# Mutating a minibinder against a DUF2147 protein

The target is a DUF2147 domain-containing protein from Roseobacteraceae.

Target sequence: MKRILILSLASLFYTGAAMADPALGLWKTEVDDGAYAHVEISPCGANVCGTIVQTFNDSGEYNSPNKGKQIVRAMSPKGEGAYEGKVWRPSNDKIYFGKMQVGGKKLTLKGCVAGGLLCASQKWTKIN

Starting binder: QEVVEYEELSELFSSILQFLQQRAQAFGYDFSNAAKFLKKAAKKYSDLAKDFEEIVEKAEEKNGDDEDLFEEIADAFVERILKKLQ

Modelled complex:
Amino acid sequence: MKRILILSLASLFYTGAAMADPALGLWKTEVDDGAYAHVEISPCGANVCGTIVQTFNDSGEYNSPNKGKQIVRAMSPKGEGAYEGKVWRPSNDKIYFGKMQVGGKKLTLKGCVAGGLLCASQKWTKIN
Amino acid sequence: QEVVEYEELSELFSSILQFLQQRAQAFGYDFSNAAKFLKKAAKKYSDLAKDFEEIVEKAEEKNGDDEDLFEEIADAFVERILKKLQ
Repeated sequence: MKRILILSLASLFYTGAAMADPALGLWKTEVDDGAYAHVEISPCGANVCGTIVQTFNDSGEYNSPNKGKQIVRAMSPKGEGAYEGKVWRPSNDKIYFGKMQVGGKKLTLKGCVAGGLLCASQKWTKIN
Repeated sequence: QEVVEYEELSELFSSILQFLQQRAQAFGYDFSNAAKFLKKAAKKYSDLAKDFEEIVEKAEEKNGDDEDLFEEIADAFVERILKKLQ
């Protein structure tokens, strides 16, 4: 007789709410230097994480060495579609303080320095 | 004398802010919140321009990519001000 099944009921309720989490799903990034990606945002513990699953350039889909790596790392929900965590920037291999704002099929991703006072942003769109 | 000292520090600080704003714009950073924070700090701490010159000189000695240099300088400026508030 395992208590894990009973505890999973609370997990199921929160998982159901997390499955309705507006950040979850497949997102198309901005075009940057002629390339863009599809990023899958999925649960990672109590947070959400985003993994590069496809990469594209002017010639179509290609195999970037960045496929399978996490751009969005441990984003904690802060309410009203806002999230905070870490963002990995592939071009310079640096990790920034990350902010995300999700509204409908639009996602604004920010990478920040200077205690969050200085941010650069990208806009991603949800793939149906 | 004090008037001259304030004007010199103000002019130097304005040059530092203009430099940072131009670099932020070039790298796609929104500088507006940082600018407000730095301007308020400059009114409270008259020695910030000298602190910032030291930070810039040390960051330039490390060399590296121009964007990395900008980010390090911005981090160090904010960190220095936060330490003064403690």

Every structure and every effect on binding described here is a computed prediction rather than a measurement.

## Mutant 1: Y29L and F31E

Problem: Is the Y29L/F31E mutant predicted to outperform the starting design at binding?

Solution: No, it underperforms by a wide margin. The binder's Tyr29, in a loop, normally rests on the target's Val113, Leu118, Cys119 and Ala120, while Phe31 in helix 2 meets Leu118. The mutant has no reliable placement on the target. Removing both rings and bringing a charge toward this nonpolar patch probably hurts, though the two effects cannot be separated here.

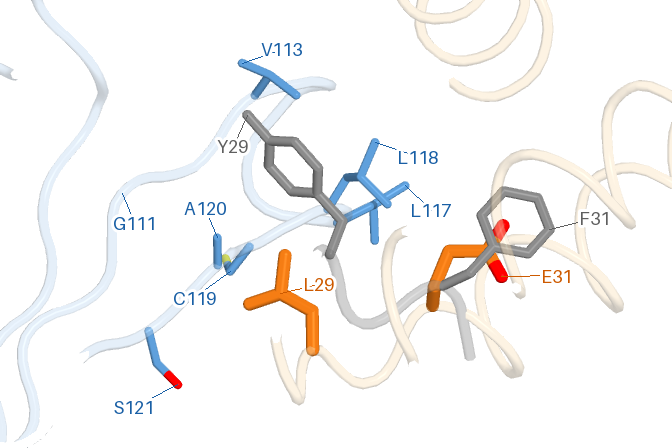
Y29L and F31E overlaid on the earlier pose near target Val113 and Leu118, with old side chains gray, new ones orange and target residues blue. Throughout, dashed lines are the polar contacts of just the one model drawn; only those that persist from model to model count as bonds in the text.

## Mutant 2: Y29F and E67D

Problem: Do Y29F and E67D bring about stronger predicted binding than the starting design?

Solution: No, binding weakens sharply. Phe29, lacking the hydroxyl, keeps much of tyrosine's packing but trades the target's Val113 for Tyr96. In binder helix 4, Glu67 forms a salt bridge with target Arg89, whereas the shorter Asp67 only grazes Lys94. Either mutation could be responsible.

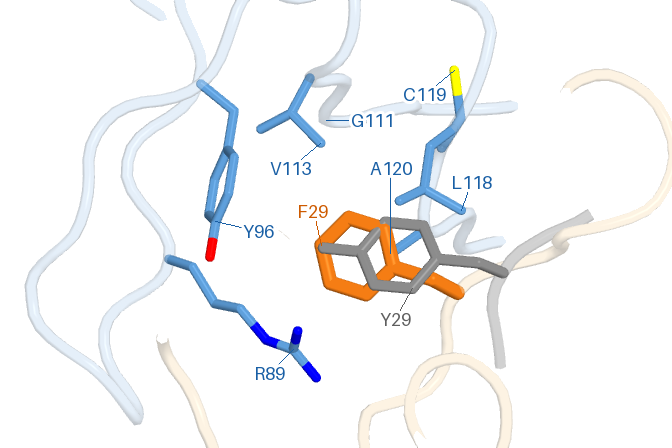
Y29F beside target Tyr96, Val113, Leu118, Cys119 and Ala120.

## Mutant 3: I81A

Problem: What does I81A do to the predicted interaction with the target?

Solution: It tightens the interaction. Neither isoleucine nor alanine at this helix 4 position makes steady contact with the target, so the effect is presumably indirect. The binder's Ala34 gains contact with target Leu117 as Val78 loses it, which hints at a small repacking. I81A is carried forward.

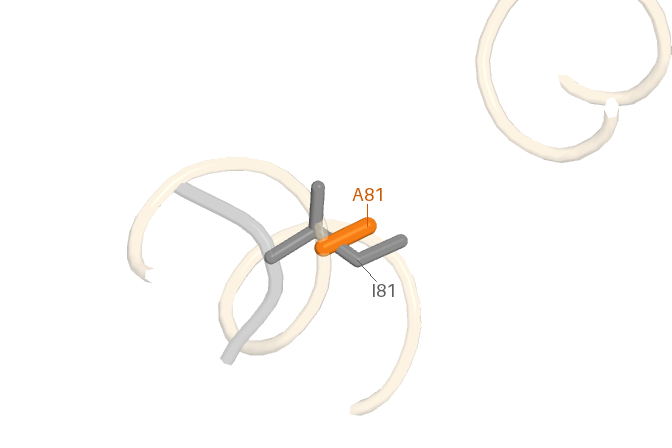
I81A, with no target residue close enough to draw.

## Mutant 4: E71M

Problem: Is the E71M mutant predicted to outperform the best design so far?

Solution: No, it falls far behind. Glu71 in binder helix 4 forms a salt bridge with the target's Lys94, hydrogen-bonds to Tyr96 and packs against Tyr96 and Val113. Methionine has length but no carboxylate, which may be why the model cannot settle on a bound arrangement.

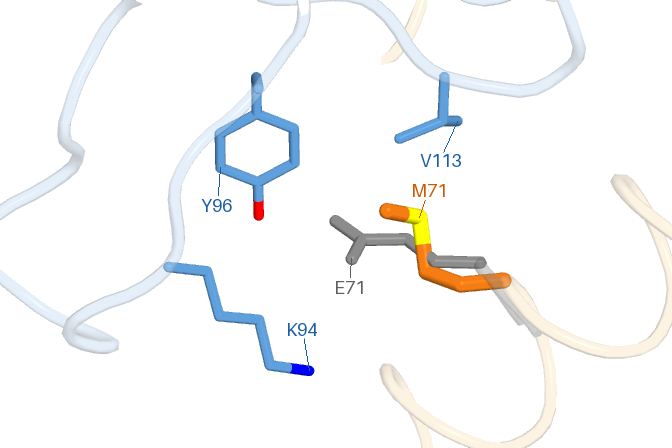
E71M near target Lys94, Tyr96 and Val113.

## Mutant 5: F19Y and S46P

Problem: Do F19Y and S46P bring about stronger predicted binding than the best design so far?

Solution: No, binding is about level. Binder position 19 in helix 1 and position 46 in a loop make no lasting target contact before or after. Val78 regains the target's Leu117 without evident benefit, and neither mutation is kept.

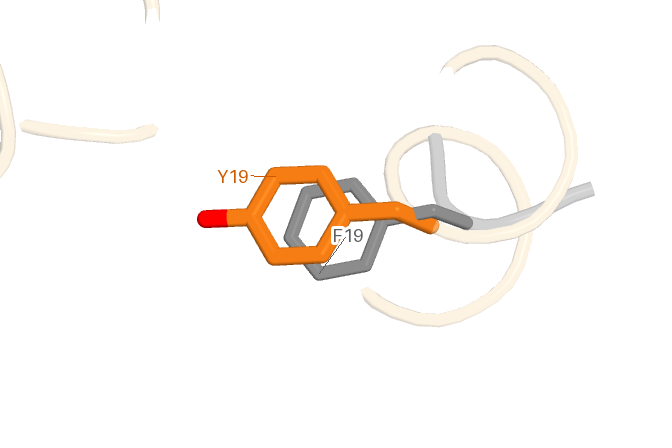
F19Y, with no target residue within drawing range.

## Mutant 6: A24V and E71I

Problem: What do A24V and E71I do to the predicted interaction?

Solution: They loosen it greatly, leaving no trustworthy pose. Ala24 in binder helix 1 only brushes target Leu118, and valine adds bulk there. Ile71 cannot reproduce glutamate's polar bonds to the target's Lys94 and Tyr96. Given E71M, that loss could be enough, but valine's share is unknown.

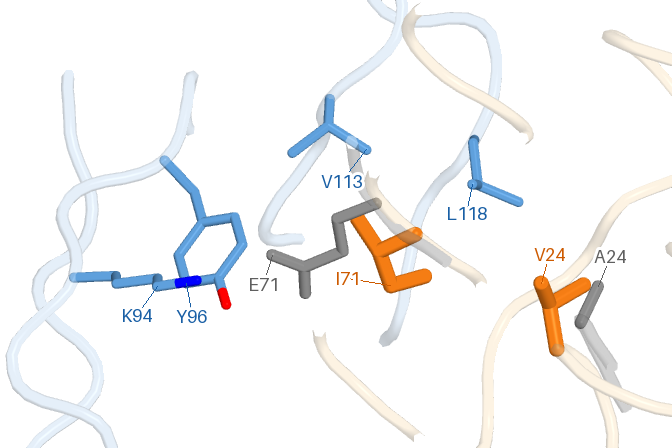
E71I and A24V with target Lys94, Tyr96, Val113 and Leu118.

## Mutant 7: A35L and A74M

Problem: Is the A35L/A74M mutant predicted to outperform the best design so far?

Solution: Yes, it outperforms. In binder helix 4, Ala74 scarcely reaches the target's Ala114 and Leu118, whereas the longer, nonpolar Met74 packs against Leu118. Position 35 in helix 2 has no steady target contact either way. Elsewhere, Val78 regains target Leu117, while Phe31 leaves Leu118 and Ala34 slips from Leu117. Methionine may fill a gap, but the credit belongs to the pair, and both join I81A.

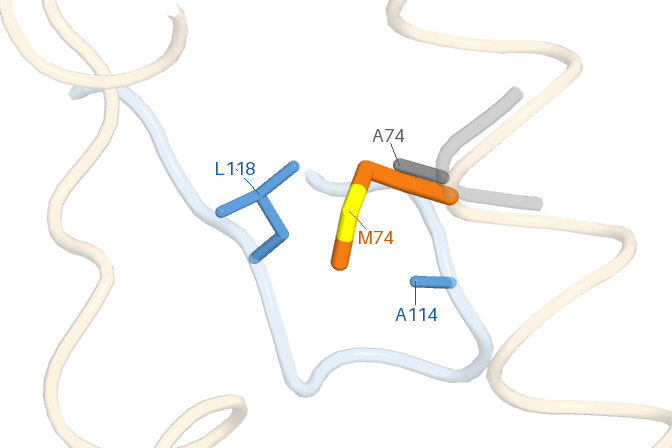
A74M beside target Ala114 and Leu118.

## Mutant 8: A24N

Problem: Does A24N bring about stronger predicted binding than the best design so far?

Solution: No, binding weakens. Asn24 loses alanine's light touch on target Leu118. The binder's Phe31 returns to Leu118, and Ala34 gains packing and a backbone hydrogen bond with Leu117, so the contacts alone do not explain the decline. A larger side chain may fit poorly at this spot in helix 1.

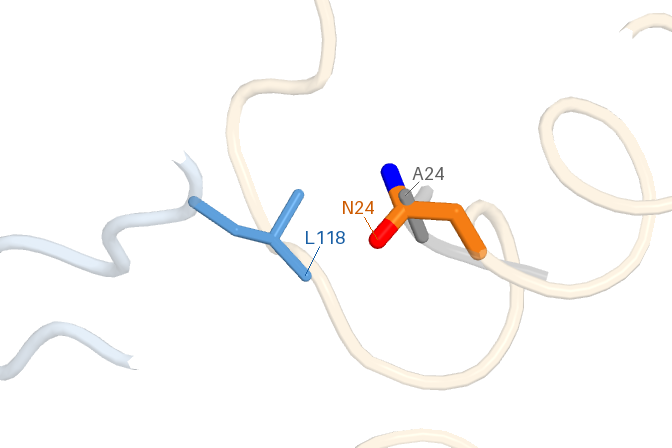
A24N near target Leu118.

## Mutant 9: Y29L

Problem: What does Y29L alone do to the predicted interaction?

Solution: It loosens the interaction severely. The binder's Leu29 still lies on target Leu118, Cys119 and Ala120 but misses Val113, and Phe31's return to Leu118 does not compensate. Being hydrophobic is apparently not enough: the site seems to need tyrosine's full shape and reach.

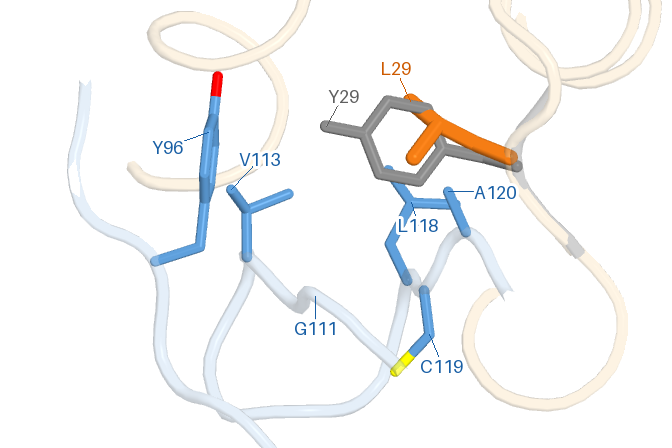
Y29L against target Val113, Leu118, Cys119 and Ala120.

## Mutant 10: E67L

Problem: Is the E67L mutant predicted to outperform the best design so far?

Solution: No, they perform alike. The binder's Leu67 gives up the salt bridge to target Arg89 and merely skims Arg89 and Asn92. That bridge therefore looks dispensable, which points suspicion toward Y29F in mutant 2, although aspartate is never tested alone. Glu67 stays.

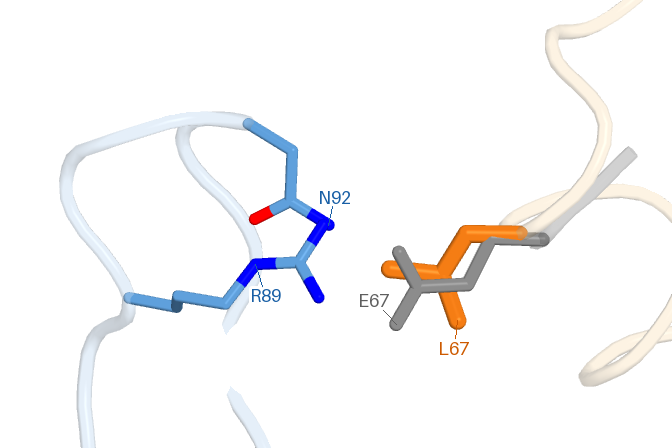
E67L near target Arg89 and Asn92.

## Mutant 11: F70I

Problem: Does F70I bring about stronger predicted binding than the best design so far?

Solution: No, binding becomes much weaker. Phe70 in binder helix 4 presses on target Leu118, but Ile70 holds no steady contact. The shorter, branched side chain probably leaves a gap where the ring sits, and Ala34's renewed packing on target Leu117 does not make up for it.

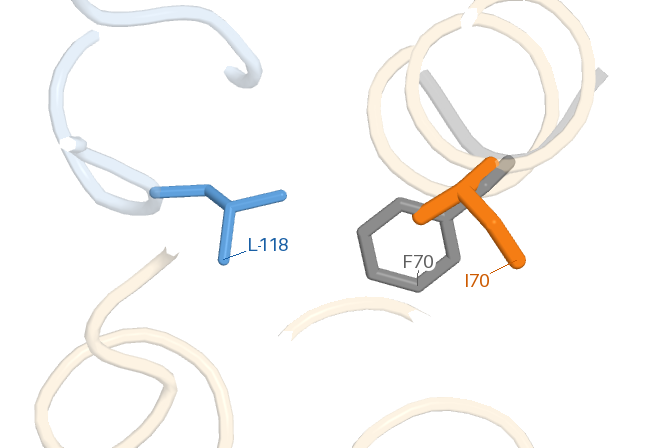
F70I beside target Leu118.

## Mutant 12: D47S and L82K

Problem: What do D47S and L82K do to the predicted interaction?

Solution: Nothing notable; the interaction holds. Binder loop position 47 has no steady contact with either side chain. In helix 4, Lys82 just reaches target Gly115, where leucine has no stable contact. Ala34 adds a backbone hydrogen bond to target Leu117 with no clear gain, and the pair is dropped.

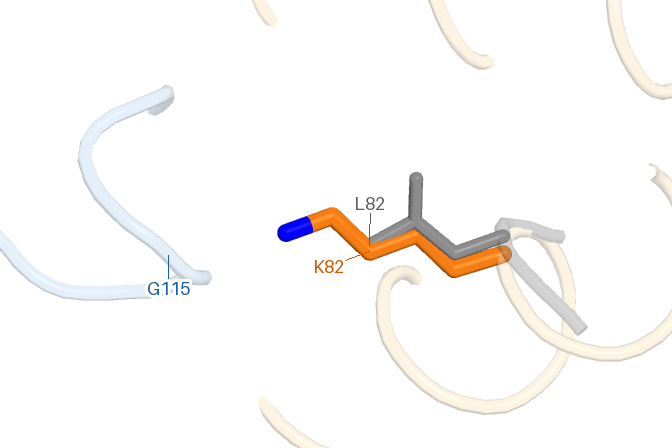
L82K near target Gly115.

## Mutant 13: Y29Q

Problem: Is the Y29Q mutant predicted to outperform the best design so far?

Solution: No, it does far worse, and no dependable pose emerges. Glutamine is polar and flexible, and probably cannot cover the target's Val113, Leu118, Cys119 and Ala120 as the binder's Tyr29 does. With the leucine and phenylalanine mutants, this suggests a preference for tyrosine itself.

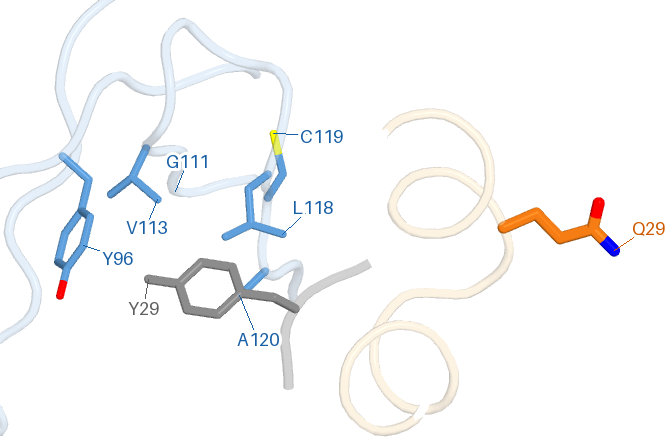
Y29Q overlaid on the earlier pose near target Val113, Leu118, Cys119 and Ala120.

## Mutant 14: S15K and A34V

Problem: Do S15K and A34V bring about stronger predicted binding than the best design so far?

Solution: No, binding is much the same. Binder position 15 in helix 1 has no steady contact before or after. In helix 2, Val34 turns alanine's faint touch on target Leu117 into real packing, but Val78 loses Leu117. The exchange may cancel out, and neither mutation is retained.

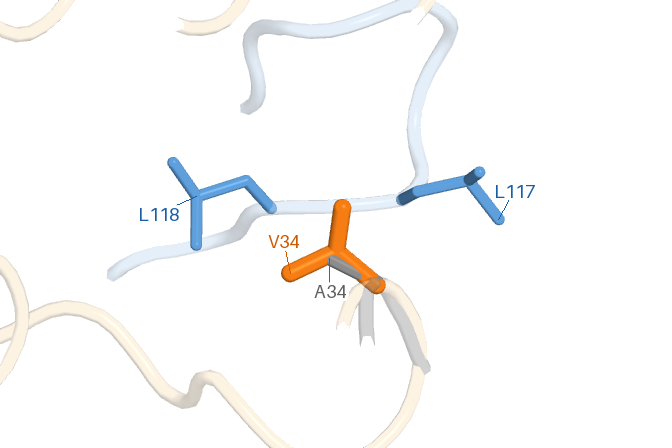
A34V beside target Leu117 and Leu118.

## Mutant 15: E71L

Problem: What does E71L do to the predicted interaction?

Solution: It loosens the interaction. The binder's Leu71 leans on target Lys94 but loses the salt bridge and glutamate's contacts with Tyr96 and Val113. Tyr29 gains hydrogen bonds to target Arg89 and Tyr96, and Ala34 a backbone bond to Leu117. These may explain why the decline is milder than with methionine.

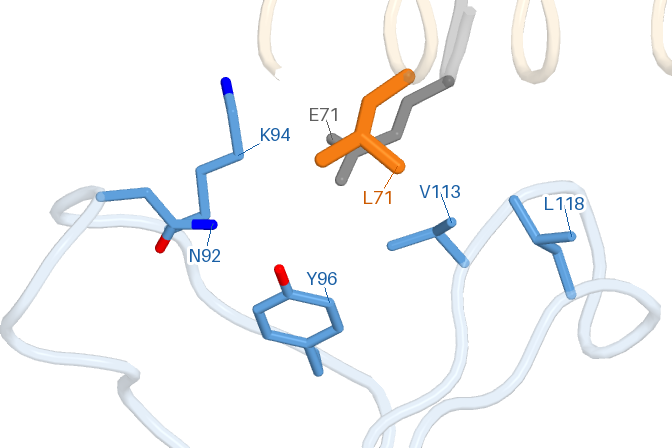
E71L among target Lys94, Tyr96 and Val113.

## Mutant 16: E71K

Problem: Is the E71K mutant predicted to outperform the best design so far?

Solution: No, it underperforms badly. The binder's Lys71 keeps packing on target Val113, and Phe31 regains Leu118, but the bonds to Lys94 and Tyr96 vanish. Every replacement tried here removes the carboxylate, and this one probably adds repulsion from Lys94.

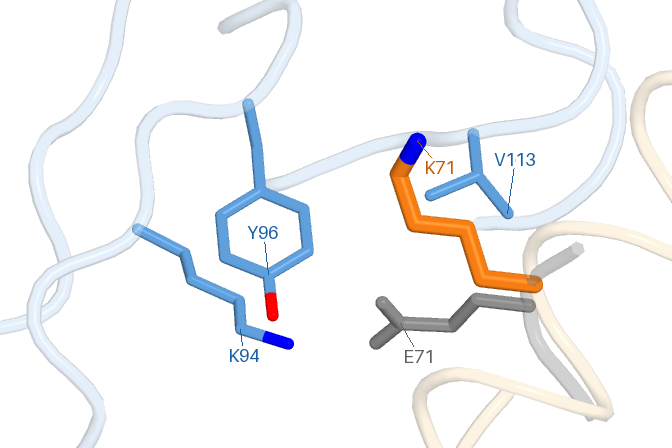
E71K near target Lys94, Tyr96 and Val113.

## Mutant 17: E11P and F13M

Problem: Do E11P and F13M bring about stronger predicted binding than the best design so far?

Solution: No, binding roughly matches it. Both positions lie in binder helix 1, without steady target contact in either form, and Ala34 picks up packing on target Leu117. Proline can disrupt a helix, but no net cost shows here. Neither mutation is kept.

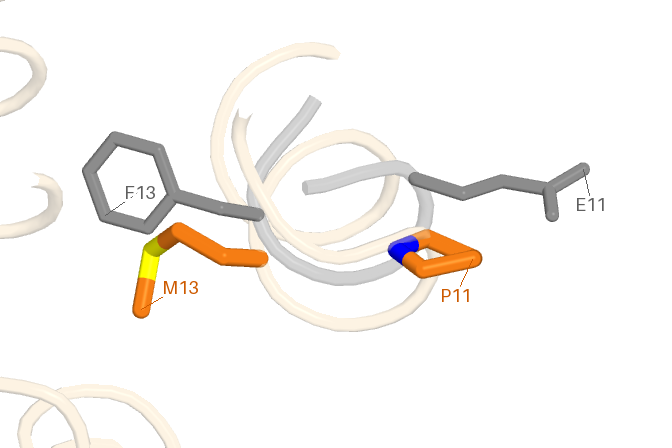
E11P and F13M, with no target residue near enough to show.

## Mutant 18: Q22R and N63Y

Problem: What do Q22R and N63Y do to the predicted interaction?

Solution: They loosen it drastically, and the mutant cannot be placed with confidence. Neither the binder's Gln22 in helix 1 nor Asn63 in a loop makes steady target contact, so the contacts offer no explanation. An effect on the binder's own fold is possible, from either mutation or both.

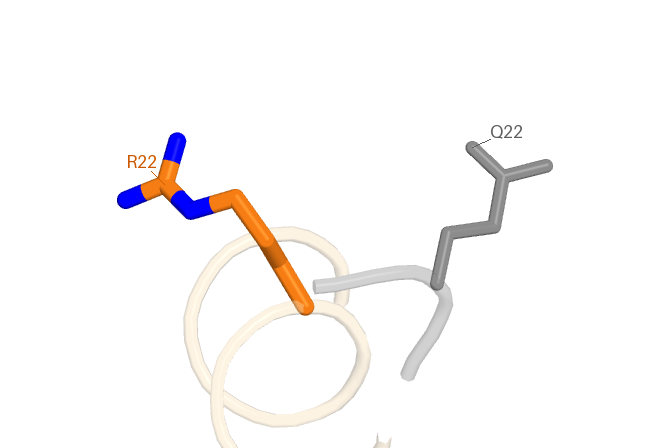
Q22R, with no target residue close enough to draw.

## What this target wants from a binder

The best design overall is mutant 7, carrying A35L, A74M and I81A. It has a confidently modelled interface and is predicted to bind better than the starting design.

Final binder: QEVVEYEELSELFSSILQFLQQRAQAFGYDFSNALKFLKKAAKKYSDLAKDFEEIVEKAEEKNGDDEDLFEEIMDAFVERALKKLQ

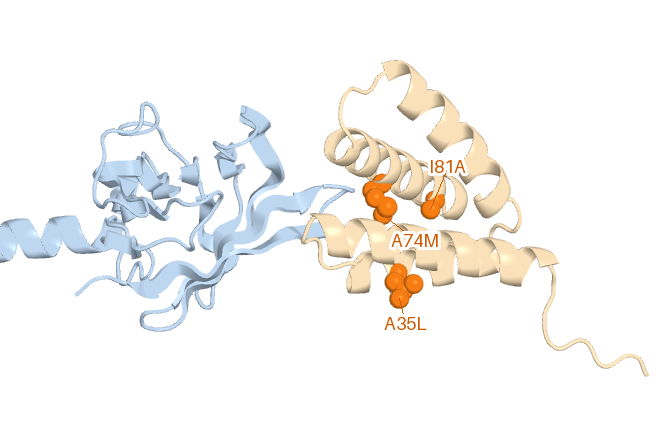
The final complex, with the target pale blue, the binder pale orange and the side chains that differ from the start as orange spheres.

The predictions favor nonpolar cover for the target's strand residues Val113 and Leu117 to Ala120. On the binder, that means tyrosine at 29 and phenylalanine at 70, with Met74 adding packing on Leu118, and Asn33, Phe37 and Val78 meeting Leu117. Met74 is supported only together with Leu35, while Ala81 seems to help indirectly.

They also favor glutamate at 71, whose carboxylate serves the target's Lys94 and Tyr96. The binder's Glu67 bridge to Arg89 appears optional. Other modelled links are untested by mutation: binder Asp68 bridges to target Lys94, Asp75 hydrogen-bonds to the backbone of Ala114, and Asp30 pairs backbone to backbone with Cys119.

The predictions argue against replacing Tyr29, shrinking Phe70, neutralizing or reversing Glu71's charge, or swapping Ala24 for asparagine. Extra contacts around target Leu117 do not reliably help, and mutations outside the contact surface can still be costly, as Q22R with N63Y suggests.